# Fitting a minibinder to a basic surface on an acyltransferase

The surface this binder covers is a helical stretch near the start of the target sequence, together with a nearby loop. It is rich in positively charged lysine and arginine, with leucines and aromatic rings set among them. The target is an acyltransferase from Gammaproteobacteria, or possibly one domain of it, and the binder is an acidic, 63-residue minibinder. All structures and binding effects here are computed rather than measured, and may be mistaken.

Target sequence: MFKYLNLKKKQLRRQFYEKRVRRKAAYIKGRIWCNKKVKVSENTYLGDNVCFDGAQLGGEGKITIGDNFHAATGLTIVSSWHDYEGKKLPFDEGWISKDVTIGDNVWIGEDVLILGGAEIGDGAVIQARSVVTGKIPALAIAGGHPARVFSYRDEEHYKKLADAKEWHSYSWNNYMT

Starting design: MKFDDYSEEEQLEEAKILRDLLFGGDEDGDKSDYDDPDELSDLQEFIAEENDEVMSLISIMLQ

Co-folded model of the target and the binder:
């Protein structure tokens, strides 16, 4: 009895979080899964099969995330910041914005920070607690502050799975689809 | 009765109850957040849009 109610509670929480994201984002291609609170900007574009375990996507820059994306707890994207090269200290009323582009089949580790101007290629893996400021090539495994490539996915293995459409599923019995 | 037939005050109370049910006292849930001024109105709209399932669950969980 109480296990059933806890399951229904979590399902309602996910439905509510999803609805908030769909109301706010500029575009969502397909399915999203929100295990914890997710805040997005009005300039956010999401693919299909996108999973957030809690996230805050902010700023005025265009944020684009592809298909089959997974972010662990604590993802933060900051696409705008105060203009520190203006007419006041520590900054003036101006804002600097840069886009963030994230490809397909990307896995983001826990507590990653992504800054405006970042470009993360298809199939990349970002190590927990990294700060991504620039380009991460496709299939790269990267980490640190700033994040740097230290390994790559096996290209043949990745291609085999992608060609077969072997995607991770986020719903019990695909209930959320 | 359907949620849309409720008074504005009753709709707000149901939204507060849902907020407490979903987020109150849960270590894994998101706690109430001062920086989320639209949470309650979004919950109110969520109840109105989704269906009788949400209202039924609220009733069951309060027993």
């Amino acid at each position: 009895m109480f296990k059933y109610l806890n399951l229904k509670k979590k399902q309602l929480r996910r439905q509510f979080y999803e609805k908030r994201v769909r109301r706010k984002a500029a575009y969502i291609k397909g399915r999203i899964w929100c295990n914890k609170k997710v805040k997005v900007s009005e300039n956010t574009y999401l693919g299909d099969n996108v999973c957030f375990d809690g996230a805050q996507l902010g700023g005025e820059g265009k944020i684009t995330i592809g298909d089959n994306f997974h972010a662990a707890t604590g993802l933060t994207i900051v696409s705008s910041w105060h203009d520190y090269e203006g007419k006041k200290l520590p900054f003036d009323e101006g804002w600097i914005s840069k886009d963030v582009t994230i490809g397909d089949n990307v896995w983001i580790g826990e507590d990653v920070l992504i800054l405006g101007g970042a470009e993360i290629g298809d199939g990349a893996v970002i190590q927990a607690r990294s700060v991504v400021t620039g380009k991460i090539p496709a299939l790269a495994i990267a980490g640190g502050h700033p994040a740097r490539v230290f390994s790559y996915r096996d290209e043949e293995h990745y291609k085999k799975l992608a060609d077969a459409k072997e995607w991770h599923s986020y719903s019990w019995n695909n209930y959320m689809t | 009765m359907k949620f849309d037939d409720y008074s504005e005050e009753e709709q707000l109370e149901e939204a507060k109850i849902l907020r407490d049910l979903l987020f109150g006292g849960d270590e894994d849930g998101d706690k109430s957040d001062y920086d989320d001024p639209d949470e309650l109105s979004d919950l109110q709209e969520f109840i109105a849009e989704e269906n009788d399932e949400v209202m039924s669950l609220i009733s069951i969980m309060l027993q």

Target residues are always marked as the target's; all others belong to the binder. Each variant is made from the template, the best design so far, and compared with it. Edits carry forward only when their variant becomes the template.

## D26L and E45F

Loop residue D26 forms a salt bridge with target R13, and E45 in helix 3 rests against target R23. Is replacing both with hydrophobic residues predicted to be favourable or unfavourable for binding?

Prediction: Neither; it looks neutral. L26 lies against target R13 and F45 against target R23, while D30 loses its hydrogen bond to target Y17 and D33 its salt bridge to target K39. Nonpolar contact with the arginines may offset the lost polar interactions.

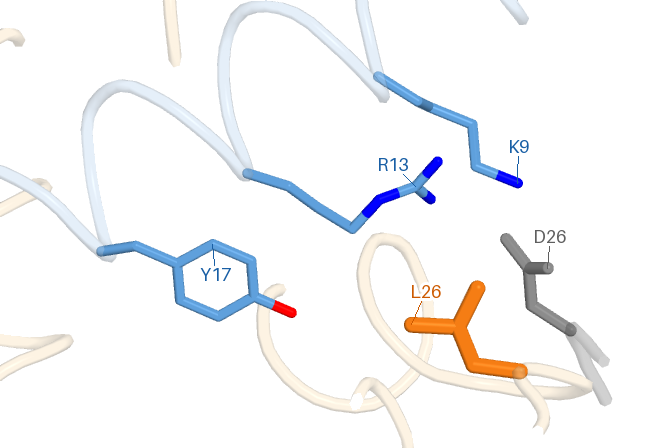
D26L with target K9, R13 and Y17, showing the old side chain in gray, the new one in orange and target residues in blue. Dashes in these pictures mark polar contacts in a single prediction; a bond that most other predictions lack is treated as absent in the text.

## L40D and S56E

Neither L40 in helix 3 nor S56 in helix 4 makes lasting contact with the target. Do acids at both positions make the modelled association less stable?

Prediction: Yes, association becomes less stable. The binder cannot be placed reliably, so contacts offer no explanation. One possibility is that L40 supports the binder's own fold, though either edit could be responsible.

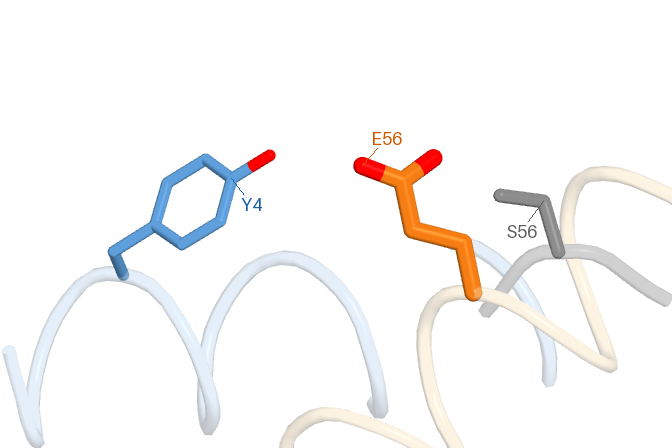
S56E with target Y4.

## D33I and S41E

D33 in helix 2 pairs with target K39, while S41 in helix 3 has no regular partner on the target. Is this variant expected to be a poorer binder than the template?

Prediction: No, an equivalent binder. I33 meets target F16, and E41 remains unengaged. Elsewhere, gains include a backbone hydrogen bond between S32 and target K37. The new contacts plausibly balance the lost salt bridge.

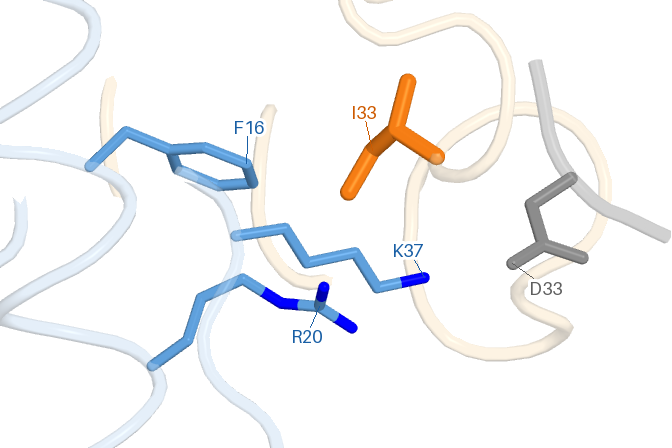
D33I with target F16, R20 and K37, with the old binder laid onto the new pose.

## D26E and E53D

D26 bridges to target R13, and E53 in helix 4 to target K8. Is changing the length of these acids computed to help or hinder binding?

Prediction: Neither; the effect looks neutral. E26 loses its hold on the target, D53 only grazes target K8, and I60 gains contact with target L5. The original salt bridges may contribute little, as is common for charge pairs exposed to water.

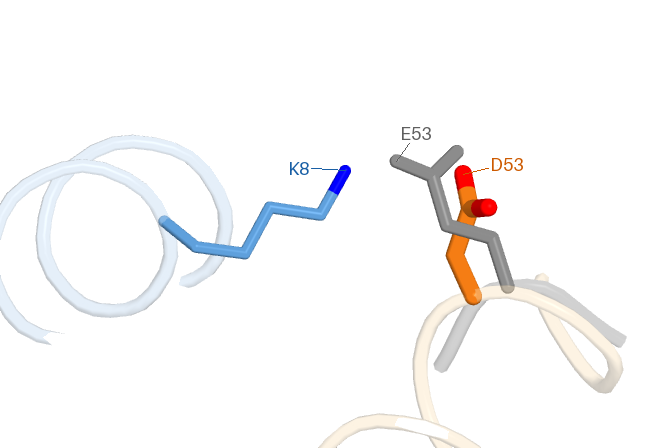
E53D with target K8.

## K31Q

K31 in helix 2 just brushes target K37. Does an uncharged glutamine make the predicted association less stable?

Prediction: No, stability is about the same. Q31 makes equally faint contact with target K37, and I60 reaches target L5. The lysines were probably too loosely associated for their repulsion to matter.

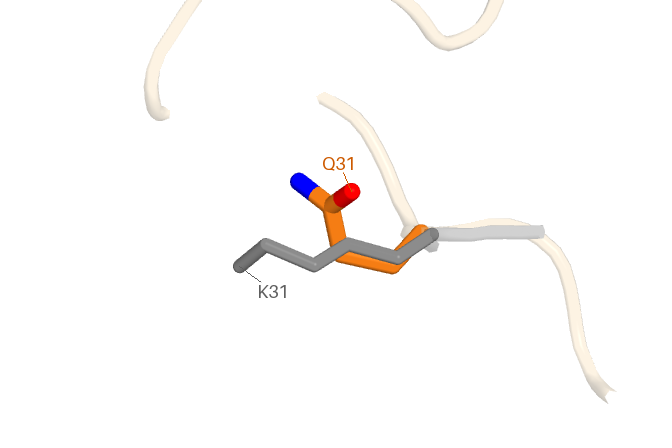
K31Q, with no target residue close enough to be drawn.

## K31D and D33Q

K31 skirts target K37, and D33 forms a salt bridge with target K39. Does reversing the first charge and removing the second give a poorer predicted binder than the template?

Prediction: No, an equivalent one. D31 hydrogen-bonds to the backbone of target K37, but D30 loses its bonds to that backbone and to target Y17. Q33 finds no lasting partner. Polar contacts seem to rearrange here without net benefit.

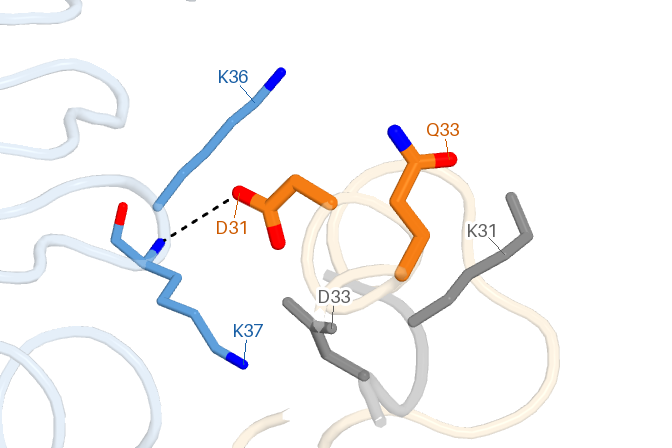
K31D and D33Q with target K36 and K37, with the old binder superimposed on the new pose.

## L57F

L57 in helix 4 sits against target K8 and L12. Is phenylalanine here predicted to be favourable or unfavourable for binding?

Prediction: Strongly favourable, and this variant becomes the template. F57 keeps the leucine's partners and adds target K9. E53 also settles against target K8 and I60 against target L5, although D30 loses its bond to the backbone of target K37. The broad ring probably covers the target's leucine and the hydrocarbon stems of its lysines more fully.

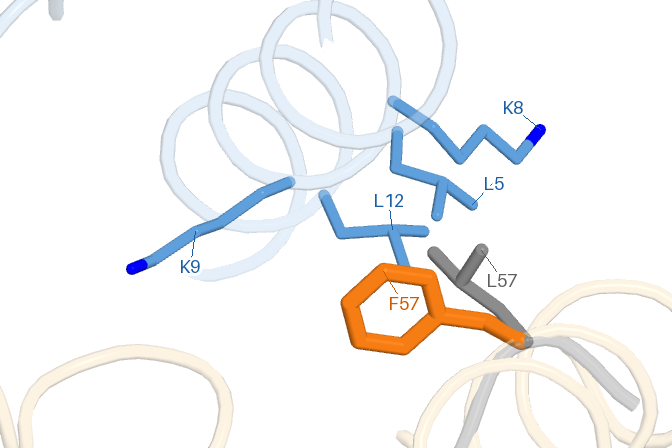
L57F with target L5, K8, K9 and L12.

## D33I

In the template carrying F57, D33 forms salt bridges with target K37 and K39. Does isoleucine make the modelled association less stable?

Prediction: No, stability hardly changes. I33 leans on target F16, while D36 picks up a salt bridge with target K37. Nonpolar contact and a substitute acid apparently make up for the loss.

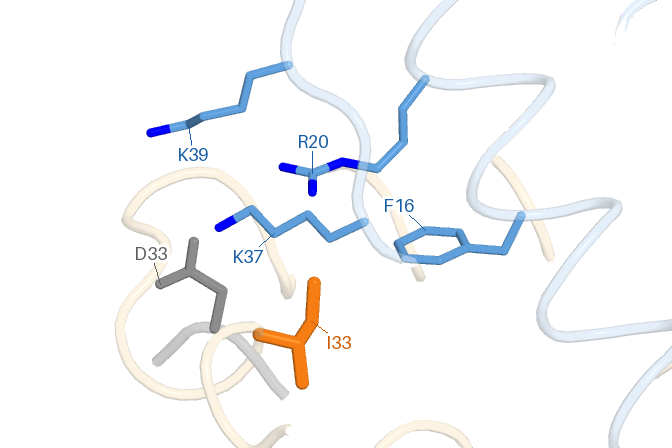
D33I with target F16, R20, K37 and K39.

## F46H

F46 in helix 3 nestles among target L12, Q15, F16 and K19. Is the histidine variant expected to be a poorer binder than the template?

Prediction: Yes, a far poorer binder. No dependable pose emerges, so the contacts of H46 are unknown. Histidine is smaller and more polar than phenylalanine, and likely a poor match for this largely nonpolar patch.

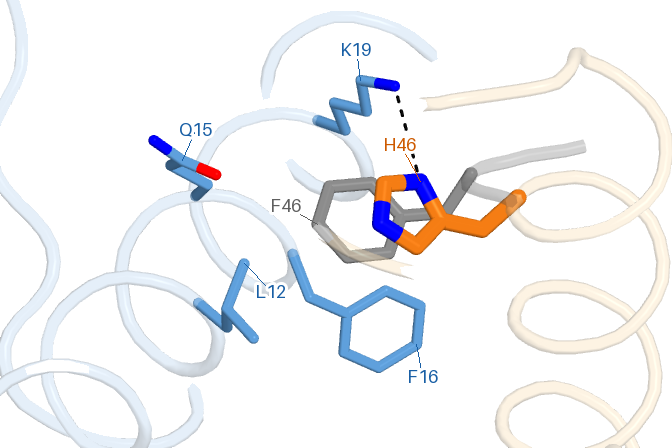
F46H with target L12, Q15, F16 and K19.

## D20E and F57Y

D20 in helix 1 has no persistent target contact, while F57 covers target K8, K9 and L12. Are a longer acid and an added ring hydroxyl computed to favour or disfavour binding?

Prediction: Neither; the pair looks neutral. E20 stays unengaged, and Y57 covers the same residues as F57. This suggests that the ring is what matters and the hydroxyl is tolerated.

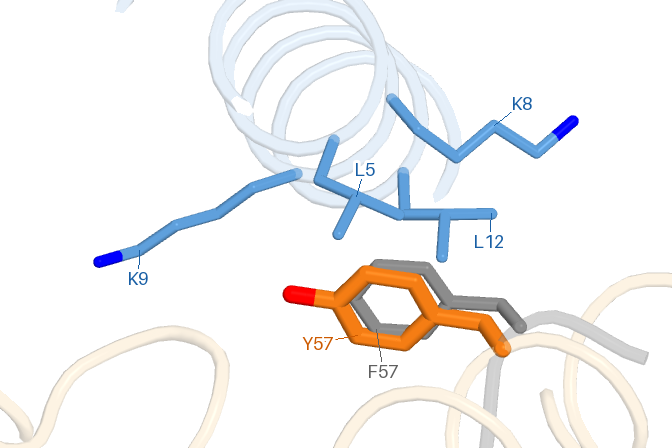
F57Y with target L5, K8, K9 and L12.

## L21W and D42W

L21 in helix 1 grazes target K9. D42 in helix 3 lies against target F16 and R20 and forms salt bridges with target R20 and R23. Does tryptophan at both sites make the predicted association less stable?

Prediction: Yes, much less stable. W21 contacts target K9 and L12, and W42 target F16, R20 and R23, but the binder shifts. The salt bridges from position 42 vanish, D36 parts from target R20, and F57 from target K9. Lost charge pairing and added bulk are both plausible causes, and the edits cannot be judged separately.

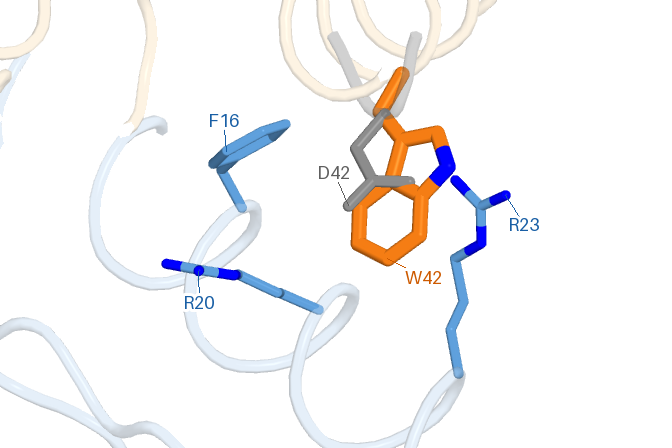
D42W with target F16, R20 and R23.

## E39V and F57Y

E39 in helix 3 makes only glancing contact with target F16 and R20, and F57 rests on target K8, K9 and L12. Is this variant modelled as a poorer binder than the template?

Prediction: No, it is a better binder, and both edits enter the template. V39 sits against target F16, and Y57 keeps the ring's contacts. D33 now lies against target Y17 and K37, hydrogen-bonding to the tyrosine. Since F57Y looked neutral alongside D20E, a nonpolar valine beside target F16 is the likelier cause, although no variant tests it alone.

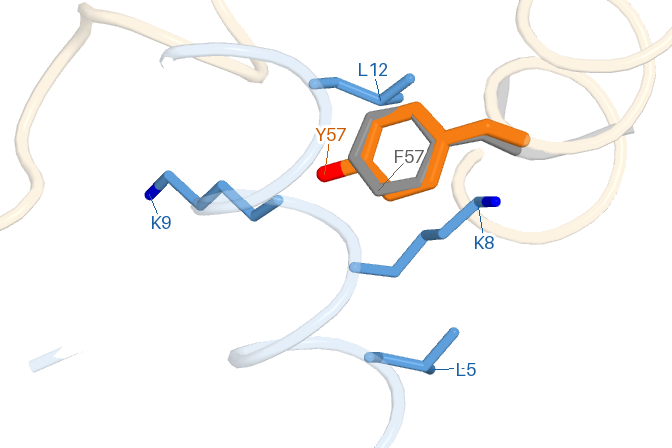
F57Y with target L5, K8, K9 and L12.

## D42T

D42 touches target F16 and R20 and forms a salt bridge with the arginine. Is threonine predicted to be favourable or unfavourable for binding?

Prediction: Strongly unfavourable. T42 contacts target F16, K19 and R23 and hydrogen-bonds to the last, but the bridge to target R20 is gone. D33 also leaves target Y17. Both variants that remove D42 fare badly, with a small replacement or a large one, which points to a need for its negative charge.

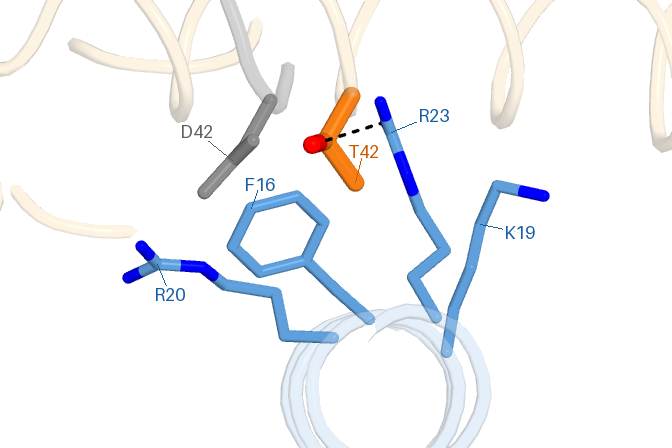
D42T with target F16, K19, R20 and R23.

## V39Y and E45V

In helix 3, V39 touches target F16, and E45 lies along target R23 in a salt bridge. Do these edits make the computed association less stable?

Prediction: Yes, association becomes less stable. Y39 and V45 keep the same neighbours, but valine cannot form the salt bridge. D33 separates from target Y17, despite new polar contacts nearby. The cost may come from the missing charge, the bulkier tyrosine or both.

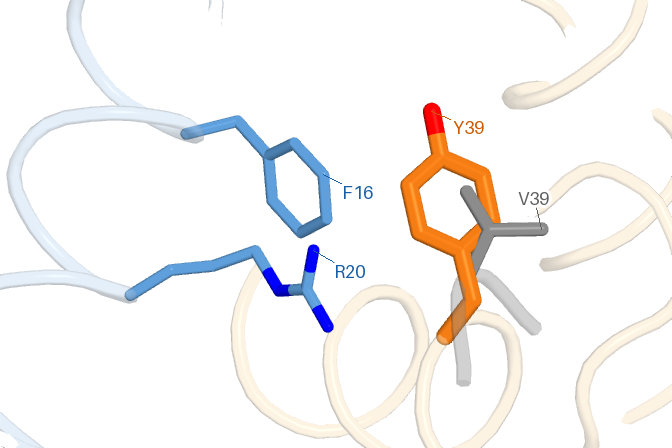
V39Y with target F16 and R20.

## D36G and I60Y

Loop residue D36 bridges to target R20 and K37, and I60 in helix 4 meets target L5. Is this variant expected to bind more poorly than the template?

Prediction: Yes, it is a poorer binder. Y60 still meets target L5, but G36 holds nothing on the target, and V39 slips off target F16. Lost salt bridges and a more flexible loop are a reasonable explanation, though I60Y may share the blame.

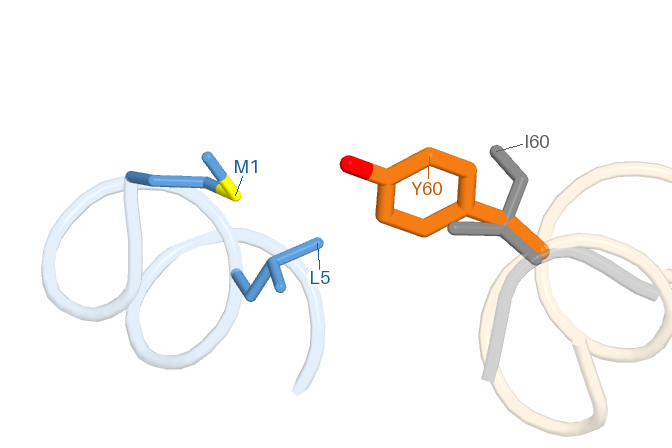
I60Y with target M1 and L5.

## F23M

F23 in helix 1 fits against target R13, F16 and Y17. Is methionine predicted to be favourable or unfavourable for binding?

Prediction: Unfavourable. M23 reaches the same residues, while surrounding contacts rearrange, including the loss of the bridge from D36 to target K37. A flexible chain probably matches the target's rings and flat arginine group less well than an aromatic side chain does.

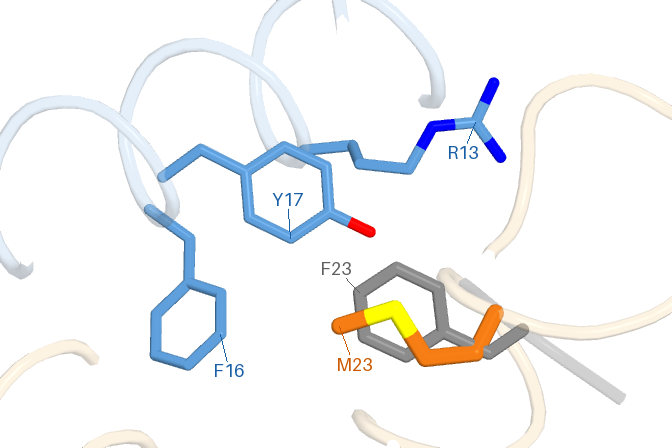
F23M with target R13, F16 and Y17.

## F23W and D33I

F23 contacts target R13, F16 and Y17. D33 touches target Y17 and K37 and hydrogen-bonds to the tyrosine. Do these edits make the modelled association less stable?

Prediction: No, association becomes more stable, and this variant becomes the template. W23 keeps the ring's partners and adds a hydrogen bond to target Y17, which I33 scarcely reaches. V39 loses contact with target F16. Tryptophan's larger ring and hydrogen-bond donor may explain the gain. D33I looked neutral on earlier templates, but its surroundings differed, so the credit stays with the pair.

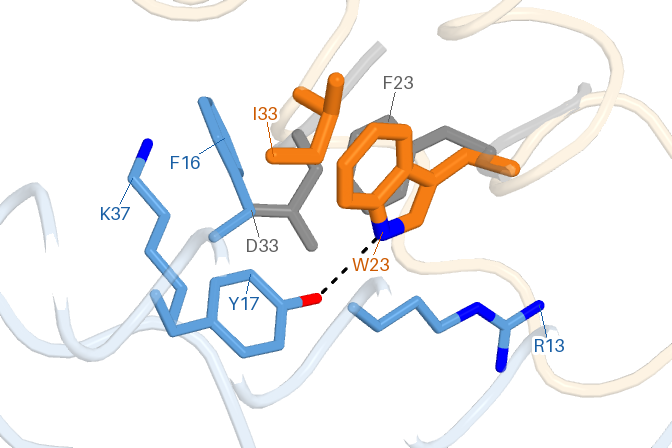
F23W and D33I with target R13, F16, Y17 and K37.

## L21D and L43M

L21 in helix 1 brushes target K9, and L43 in helix 3 presses on target F16. Is this variant predicted to be a poorer binder than the template?

Prediction: Yes, a poorer binder. D21 makes a backbone hydrogen bond with target K9, and M43 stays on target F16. Y57 trades target K9 for target L5, which M61 no longer touches. Replacing either leucine may disturb how the binder's helices sit together.

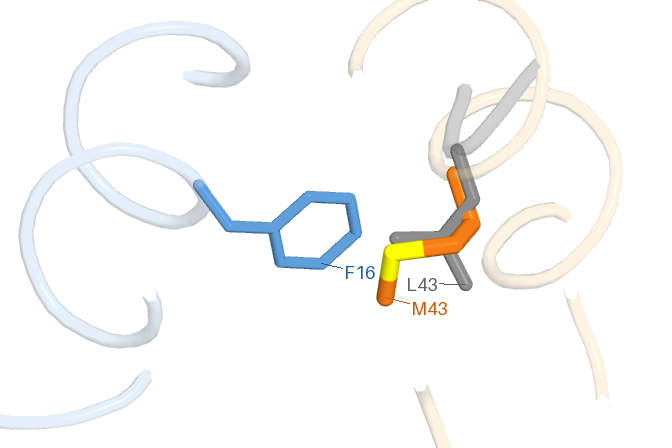
L43M with target F16.

## What this target wants from a binder

The best design overall is the variant made by F23W and D33I. It differs from the start by F23W, D33I, E39V and L57Y, is predicted to bind far better, and has a confidently modelled interface.

Final design: MKFDDYSEEEQLEEAKILRDLLWGGDEDGDKSIYDDPDVLSDLQEFIAEENDEVMSYISIMLQ

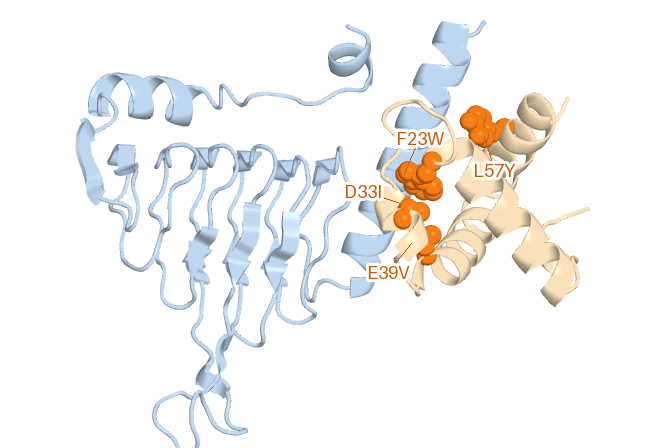
The whole final complex, with the target in pale blue, the binder in pale orange and side chains that differ from the start as orange spheres.

The predictions favour aromatic rings along the target's helical surface. Position 57 suits phenylalanine or tyrosine against target K8, K9 and L12. Position 46 suits phenylalanine against target Q15, F16 and K19. Position 23 suits a ring against target R13, F16 and Y17, with tryptophan in the best design. L22, L43, I60 and M61 supply further nonpolar contact, and a small valine at 39 accompanies an improvement.

Around these rings, the predictions favour acids facing the target's basic residues, above all D42 beside target R20. D36 and E45 also appear worth keeping, though the evidence comes from paired edits. Positions 26, 31, 33 and 53 look more forgiving.

The edits to avoid, on these predictions, are histidine at 46, methionine at 23 and removal of the charge at 42. More tentatively, the predictions also disfavour acids in place of L21 or L40, even though those leucines make little or no contact with the target.